# Exploring a minibinder against Coxiella 8-oxo-dGTP diphosphatase

The binder covers an exposed β-strand and an adjacent helical surface on 8-oxo-dGTP diphosphatase from Coxiella. The strand offers backbone hydrogen bonds, and both elements present nonpolar side chains.

Target sequence: MSRKIKLVSVAVGIIINPQNEVLVSLRPKQAIQGNLWEFPGGKIEVFEDSYQALCRELKEEVDLTVIAAEAIMKVQHCYDDYEVTLEAWRVIKFKGEARGLEGQRIRWMPIENISELPFLEANQVIINYLQQDIITQ

Starting binder, 81 residues: MSFNERLILALIRLAKGNNYSPEDAKNLYLGFRISEDGKHVIFIIEVELRKGGRTSRNRVELILPRDSQKAKDFAEAVRAQ

This is the structural model for those sequences.
């Protein structure tokens, strides 16, 4: 029996520079939830796993080559006939200098100041993790 | 605000935005498992959110190296529950 559940899986990268700033990207005005900031990433395609999607999206969107990354969080939202999964990766090591290759605005944002940005709600739990270290406080 | 309250609020904010209250969250589950390779502890937070007659099941997995201080701190917080 086929199930009517649609599954959308997304991989995002958490990239922090030596100045403790995280890379964020502005969604285009015309996009669904446009003009909100998000962590760079995208849909995991059928031919790849989450890590492969992370590497591909970061190279395509922000011109960064991932050398090492660790999965830190998986978030799932299950509705009647729809499931969304977000997989967050802490990028430990990368090469290149970030720039918006798809015309999007990008920014290095001090982690303590992320809450000043209008941010995609799906990414909020990641922000909470980064800002408060909710496990160690 | 206690550790558990912070986790619940983070889940609520993730699922429904900042205008949700703890009253919208039901059936909280806190648990953990060890990854198949034995190298990570995966802490699990599940909550059922109800708003406007709609129900969704929301799940967060925090993936931590098994011997990391964060894994130890989280396990302690879960046990203090």
């Amino acid at each position: 029996m086929s199930r009517k559940i649609k599954l959308v899986s997304v991989a995002v990268g958490i990239i922090i520079n030596p100045q403790n700033e995280v890379l964020v990207s502005l969604r285009p005005k015309q996009a669904i939830q446009g003009n909100l900031w998000e962590f760079p990433g995208g849909k995991i395609e059928v031919f790849e796993d989450s890590y492969q999607a992370l590497c591909r999206e970061l190279k395509e969107e922000v011109d960064l080559t991932v050398i090492a990354a660790e999965a830190i969080m998986k978030v799932q939202h299950c509705y009647d006939d729809y499931e969304v999964t977000l997989e967050a990766w802490r990028v430990i090591k990368f090469k290149g200098e970030a720039r918006g290759l798809e015309g999007q605005r990008i920014r290095w944002m001090p982690i303590e100041n992320i809450s000043e940005l209008p941010f995609l709600e799906a990414n909020q739990v990641i922000i909470n993790y980064l800002q408060q270290d909710i496990i160690t406080q | 605000m206690s550790f558990n309250e912070r986790l619940i609020l983070a889940l609520i904010r993730l699922a429904k935005g900042n205008n949700y209250s703890p009253e919208d969250a039901k059936n909280l589950y806190l648990g953990f498992r060890i990854s198949e390779d034995g190298k990570h502890v995966i802490f699990i937070i599940e909550v059922e959110l109800r708003k406007g007659g709609r129900t969704s099941r929301n799940r967060v997995e925090l993936i931590l190296p098994r011997d990391s201080q964060k894994a130890k701190d989280f396990a302690e917080a879960v046990r203090a529950q």

All structures and outcomes here come from computation, with nothing measured in the laboratory.

Initially, the binder's third strand uses R57, R59, E61 and I63 to pair with the backbone of target C78, Q76, K74 and I72, respectively. Binder helices meet target V125, Y129, I134 and I135. Each variant is compared with its parent sequence, the best design so far, and only improvements carry forward.

## K16R and P22L

Do K16R and P22L compromise recognition of the target? No, predicted recognition is about the same. Binder K16, in the first helix, has no steady target contact, and arginine only grazes target E121. Loop position 22 makes no lasting contact as proline or leucine, so there seems little to gain or lose.

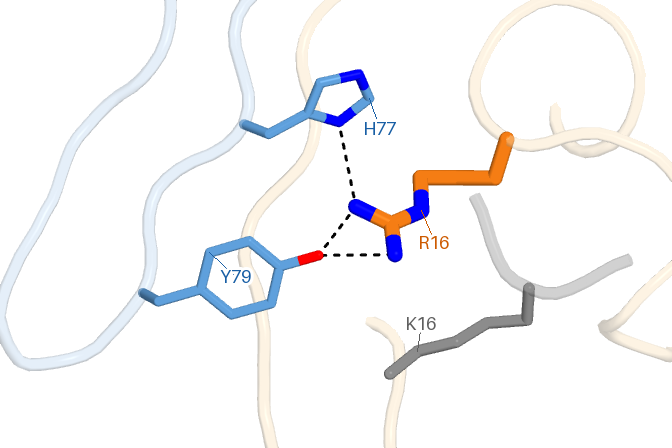
K16R near target H77 and Y79 (blue), with the old side chain (gray) overlaid on the pose of the new one (orange). Each close-up shows one of several predicted models, with close polar atoms joined by dashes; some don't hold up in repeat predictions, and the text doesn't count them.

## E61M and I63V

How does a variant with E61M and I63V compare with the parent sequence? It is predicted to underperform. Both strand positions keep their backbone bonds, and methionine rests against target K74 as glutamate did, though without the complementary charge. Valine retains isoleucine's packing with target I72 but loses A71. Either change could account for the decline, despite a new contact between binder K70 and target Q132.

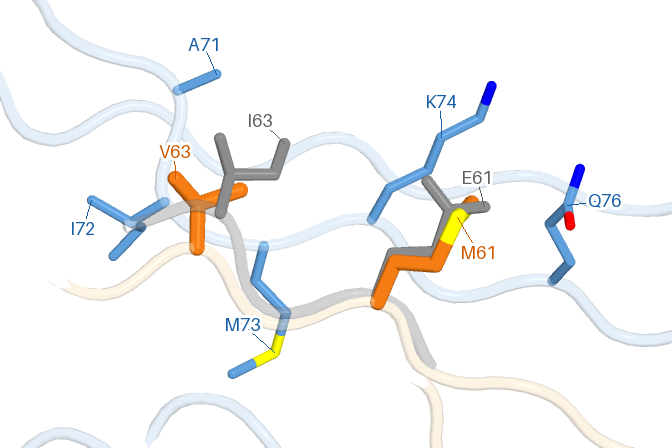
E61M and I63V beside target A71, I72, M73, K74 and Q76.

## L14R and R59D

True or false: L14R with R59D would cost the binder some binding? True, the predicted loss is large. In the first helix, binder L14 lies against target V125, whereas arginine meets the polar Q124 and N128. On the binder strand, aspartate keeps the backbone bond to target Q76 but loses arginine's packing there, and the pose shifts. Lost packing at either site may be responsible.

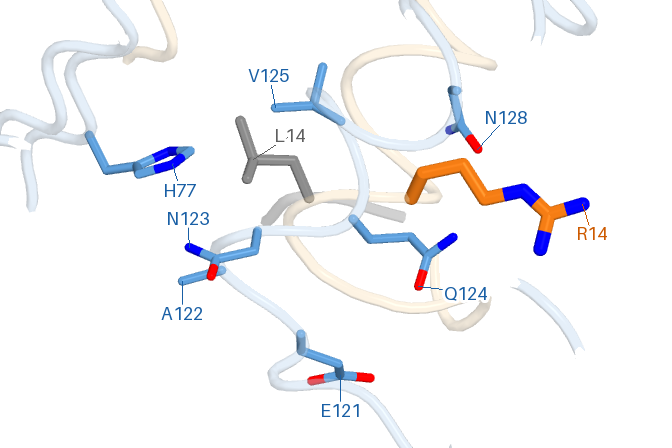
L14R among target residues including E121, Q124, V125 and N128.

## R57Y

Does R57Y compromise recognition? No, modelled recognition is essentially unaffected. Arginine and tyrosine at this strand position make the same backbone hydrogen bond with target C78. That bond uses no side-chain atoms, which probably explains the tolerance.

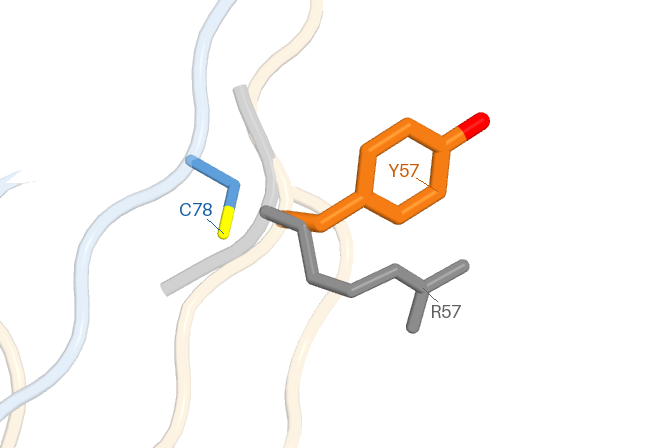
R57Y beside target C78.

## F3L and R6H

How do F3L and R6H affect the binder? The variant is expected to match the parent sequence. In the first helix, position 3 has no steady target contact with either side chain. Histidine gives up binder R6's glancing contacts with target Q132 and Q137, which apparently contribute little.

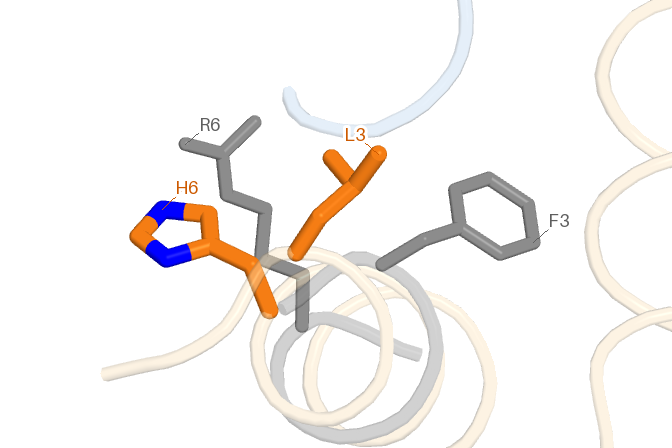
F3L and R6H, with the old binder overlaid on the new pose and no target residue close enough to draw.

## N58S

True or false: N58S would weaken binding? False; predicted binding is retained. Serine, like asparagine, hydrogen-bonds from the binder strand to target H77, suggesting that a smaller polar residue suffices. Binder L64 also gains contact with target Y129, without a clear benefit.

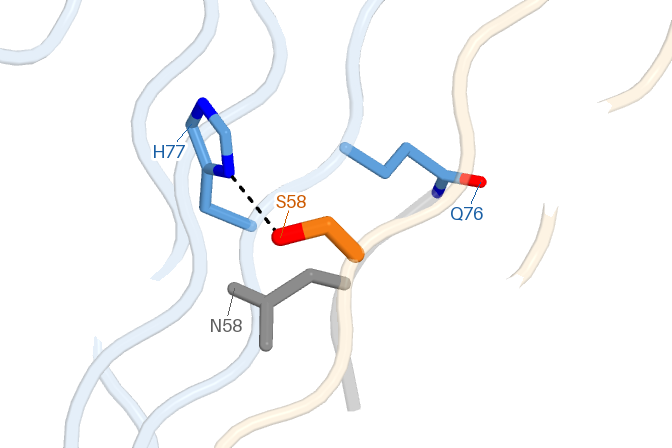
N58S beside target Q76 and H77.

## S56W and V60R

Do S56W and V60R compromise recognition? Yes, predicted recognition suffers severely. In the parent's pairing strand, S56 sits against target Y79, and V60 against target M73 and V75. The variant cannot be placed reliably, so its contacts are unknown. Tryptophan may crowd the site, or arginine may bring charge into a nonpolar patch; their effects cannot be separated.

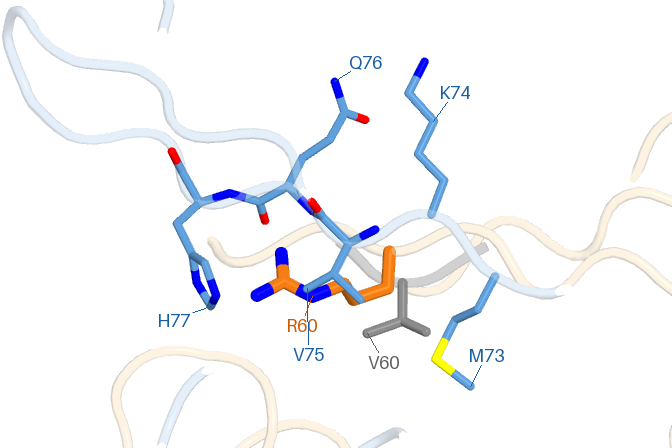
V60R laid onto the earlier design's pose, beside target M73, K74, V75, Q76 and H77.

## F3I

How does F3I fare against the parent sequence? The two are predicted to perform about equally. Neither phenylalanine nor isoleucine steadily engages the target from this first-helix position. Together with the leucine variant, this suggests that the aromatic ring is dispensable.

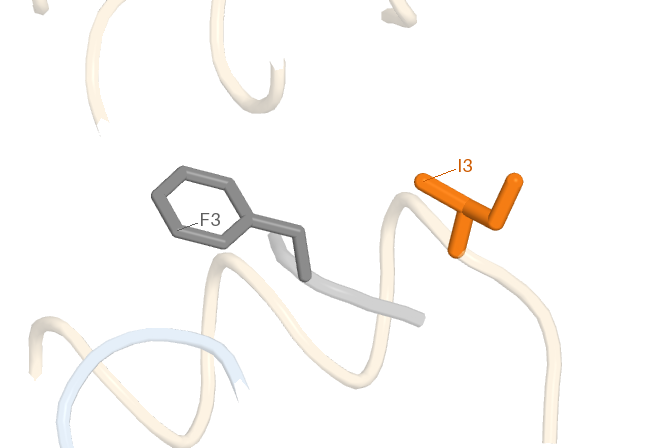
F3I, with the old binder overlaid on the new pose and no target residue within drawing range.

## S56A

True or false: S56A would cost some binding? False; it brings a large predicted gain and joins the parent sequence. Alanine packs from the binder strand against target Y79, as serine did, while binder V60 gains contact with target V125. Removing the hydroxyl leaves a small nonpolar group that may suit the aromatic ring better, since partly burying a hydroxyl carries a cost.

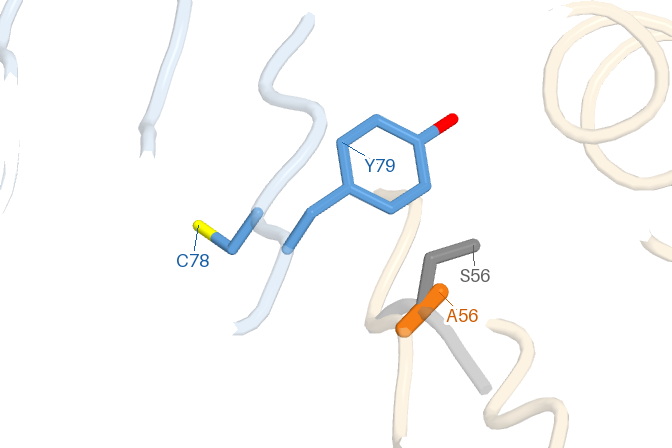
S56A beside target C78 and Y79.

## R57P

Does R57P compromise recognition? Yes, computed recognition falls sharply. The backbone bond to target C78 disappears, and proline only brushes target Q76 and H77. The pose shifts, and binder A56 loses target Y79, although binder A10 gains target I134. Unlike the tolerated tyrosine, proline lacks a backbone NH and restricts the chain's shape, so it probably disrupts strand pairing.

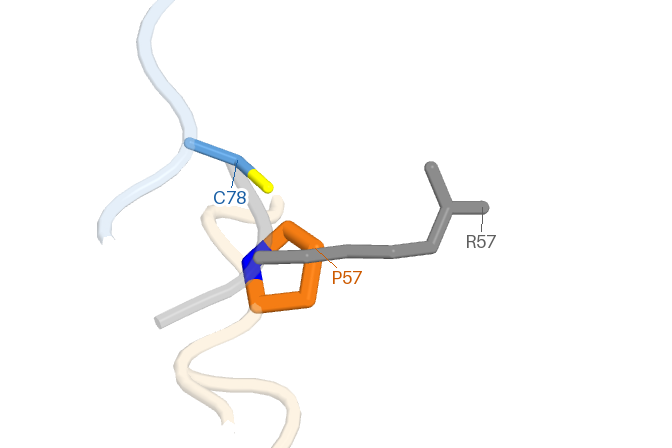
R57P beside target C78.

## L14E and N18W

How do L14E and N18W affect the binder? The variant is predicted to fall far below the parent sequence. Binder L14, which in this parent packs against target H77, E121 and A122, becomes a glutamate that merely skims E121 and V125. In the binder loop, tryptophan keeps N18's packing with target Y79 but loses its hydrogen bond to target Y82.

Binder V60 also loses target V125, while binder A10 gains target N128. Charge at a packing position is a plausible cause, as with L14R, but the missing hydrogen bond may matter too.

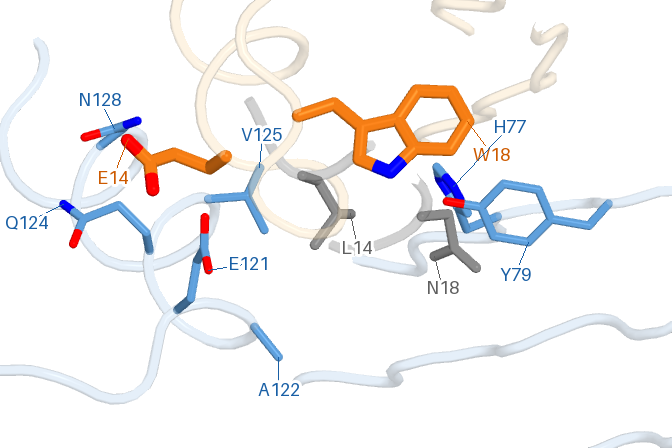
L14E and N18W among target residues including H77, Y79, E121, A122 and V125.

## N18L and T55V

True or false: N18L with T55V would weaken binding? True, some predicted binding is lost. Leucine in the binder loop meets target H77, giving up asparagine's contacts with target Y79 and Y82. On the strand, binder T55 has a backbone hydrogen bond to target D80, while valine only grazes C78, Y79 and D80. Lost hydrogen bonds may outweigh the added packing of binder R59 against target Q76.

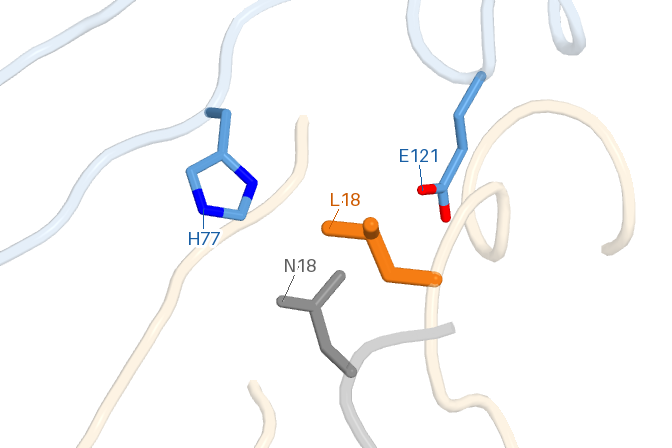
N18L near target H77 and E121, with the old binder overlaid on the new pose.

## E61D and L62H

Do E61D and L62H compromise recognition? Yes, the predicted damage is large. The shorter aspartate preserves the strand's backbone bond to target K74 but loses glutamate's packing against it. Histidine touches target M73 and Y129, as leucine did, yet its polar ring may suit them poorly. Shorter reach, added polarity or both could be at fault.

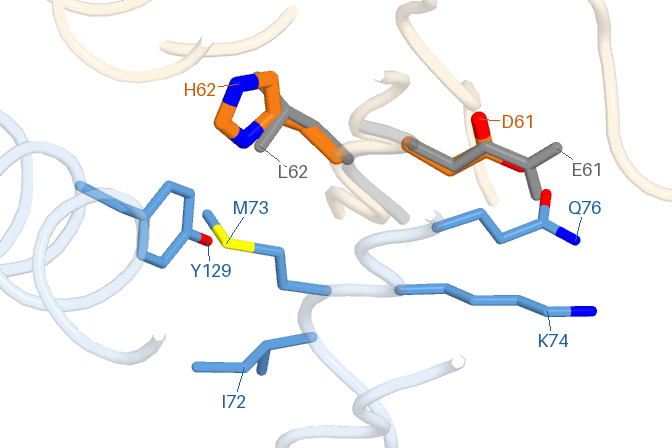
E61D and L62H beside target I72, M73, K74, Q76 and Y129.

## A56S and K70F

How does a variant with A56S and K70F compare with the parent sequence? It is expected to do far worse. Serine still meets target Y79 but reverses the favorable alanine substitution. In the second helix, phenylalanine trades binder K70's salt bridge with target D133 for packing against I134 and I135; binder L64 also reaches target I135. The reversion could explain the decline by itself, leaving the effect of K70F uncertain.

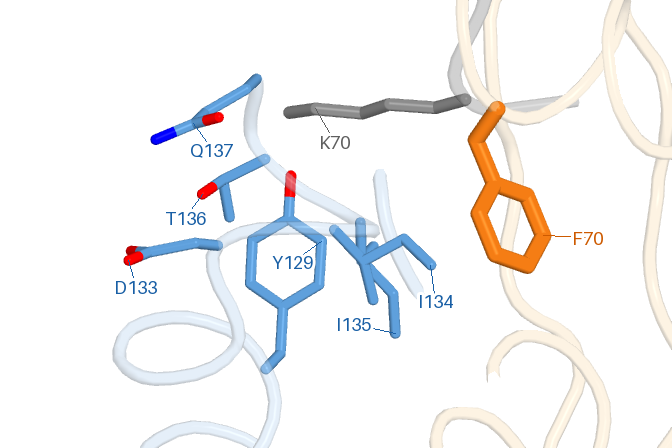
K70F near target Y129 and D133 through Q137.

## L7R

True or false: L7R would cost some binding? False; modelled binding holds about level. In this parent, first-helix L7 only lightly touches target V125 and N128, and arginine makes no steady contact. Binder L62 and F74 gain packing with target I134. The new charge can probably remain in solvent.

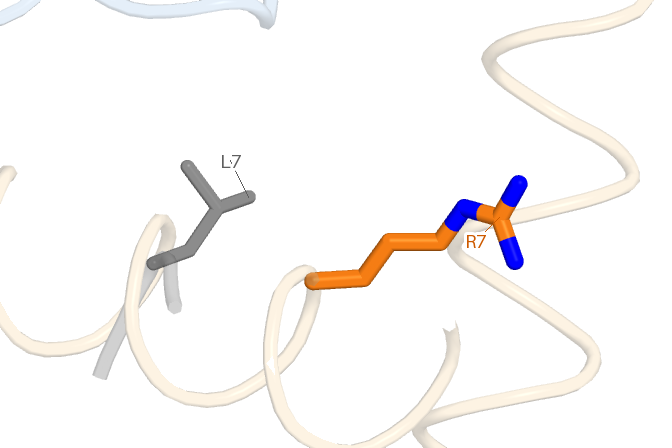
L7R, with the old binder overlaid on the new pose and no target residue near enough to show.

## K16A and Y29K

Do K16A and Y29K compromise recognition? No, predicted recognition improves, and both are kept. Neither position 16 in the first helix nor position 29 in the first strand steadily contacts the target, before or after. Elsewhere, binder L14 gains packing with target I135, and binder N18 packs against and hydrogen-bonds to target N128. The effect appears indirect, and the contacts do not reveal which substitution causes it.

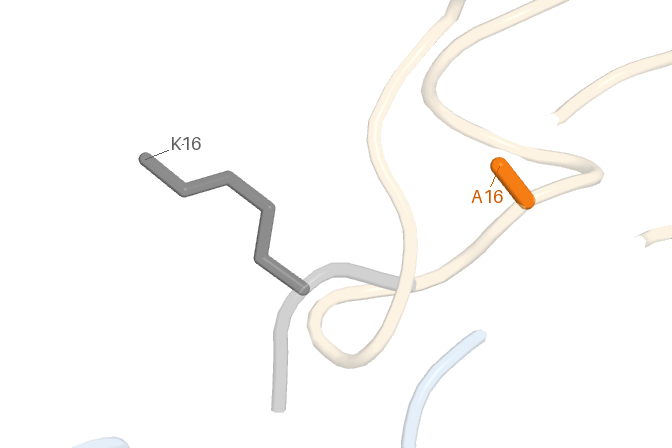
K16A, with the old binder overlaid on the new pose and no target residue close enough to draw.

## What this target asks of a binder

The best design carries K16A, Y29K and S56A. It is predicted to be far better than the start, with a confidently modelled interface.

Final sequence: MSFNERLILALIRLAAGNNYSPEDAKNLKLGFRISEDGKHVIFIIEVELRKGGRTARNRVELILPRDSQKAKDFAEAVRAQ

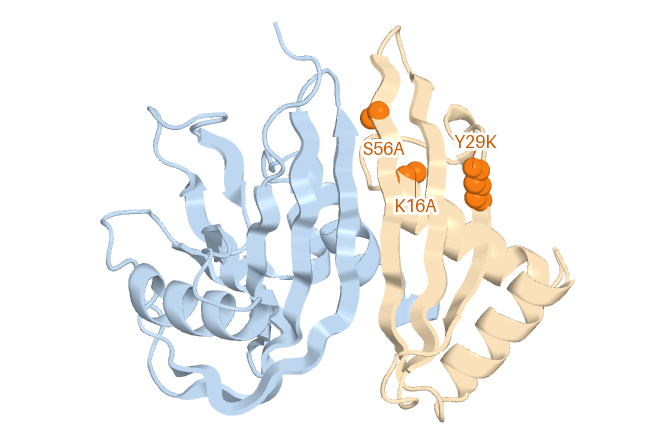
The final complex, with the target pale blue, the binder pale orange and the side chains changed by K16A, Y29K and S56A as orange spheres.

The predictions favor an unbroken binder strand, with positions 57, 59, 61 and 63 paired to target C78, Q76, K74 and I72. Position 57 accepts arginine or tyrosine, and 58 reaches target H77 as asparagine or serine. Alanine is strongly preferred over serine at 56, although in the final model binder R54 is the residue engaging target Y79.

Beside the strand, they favor nonpolar side chains: binder L14, V60, L62 and F74 together cover target M73, V125, Y129 and I135. Polar partners complete the interface, with binder N18 hydrogen-bonding to target N128 and Q131, and binder K70 to the backbone of target I135 and Q137.

The clearest thing to avoid is proline at binder position 57. The predictions also argue against charge at 14 or 60, a polar ring at 62, and replacing binder N18, R59, E61 or I63, though each of these cautions rests on paired substitutions.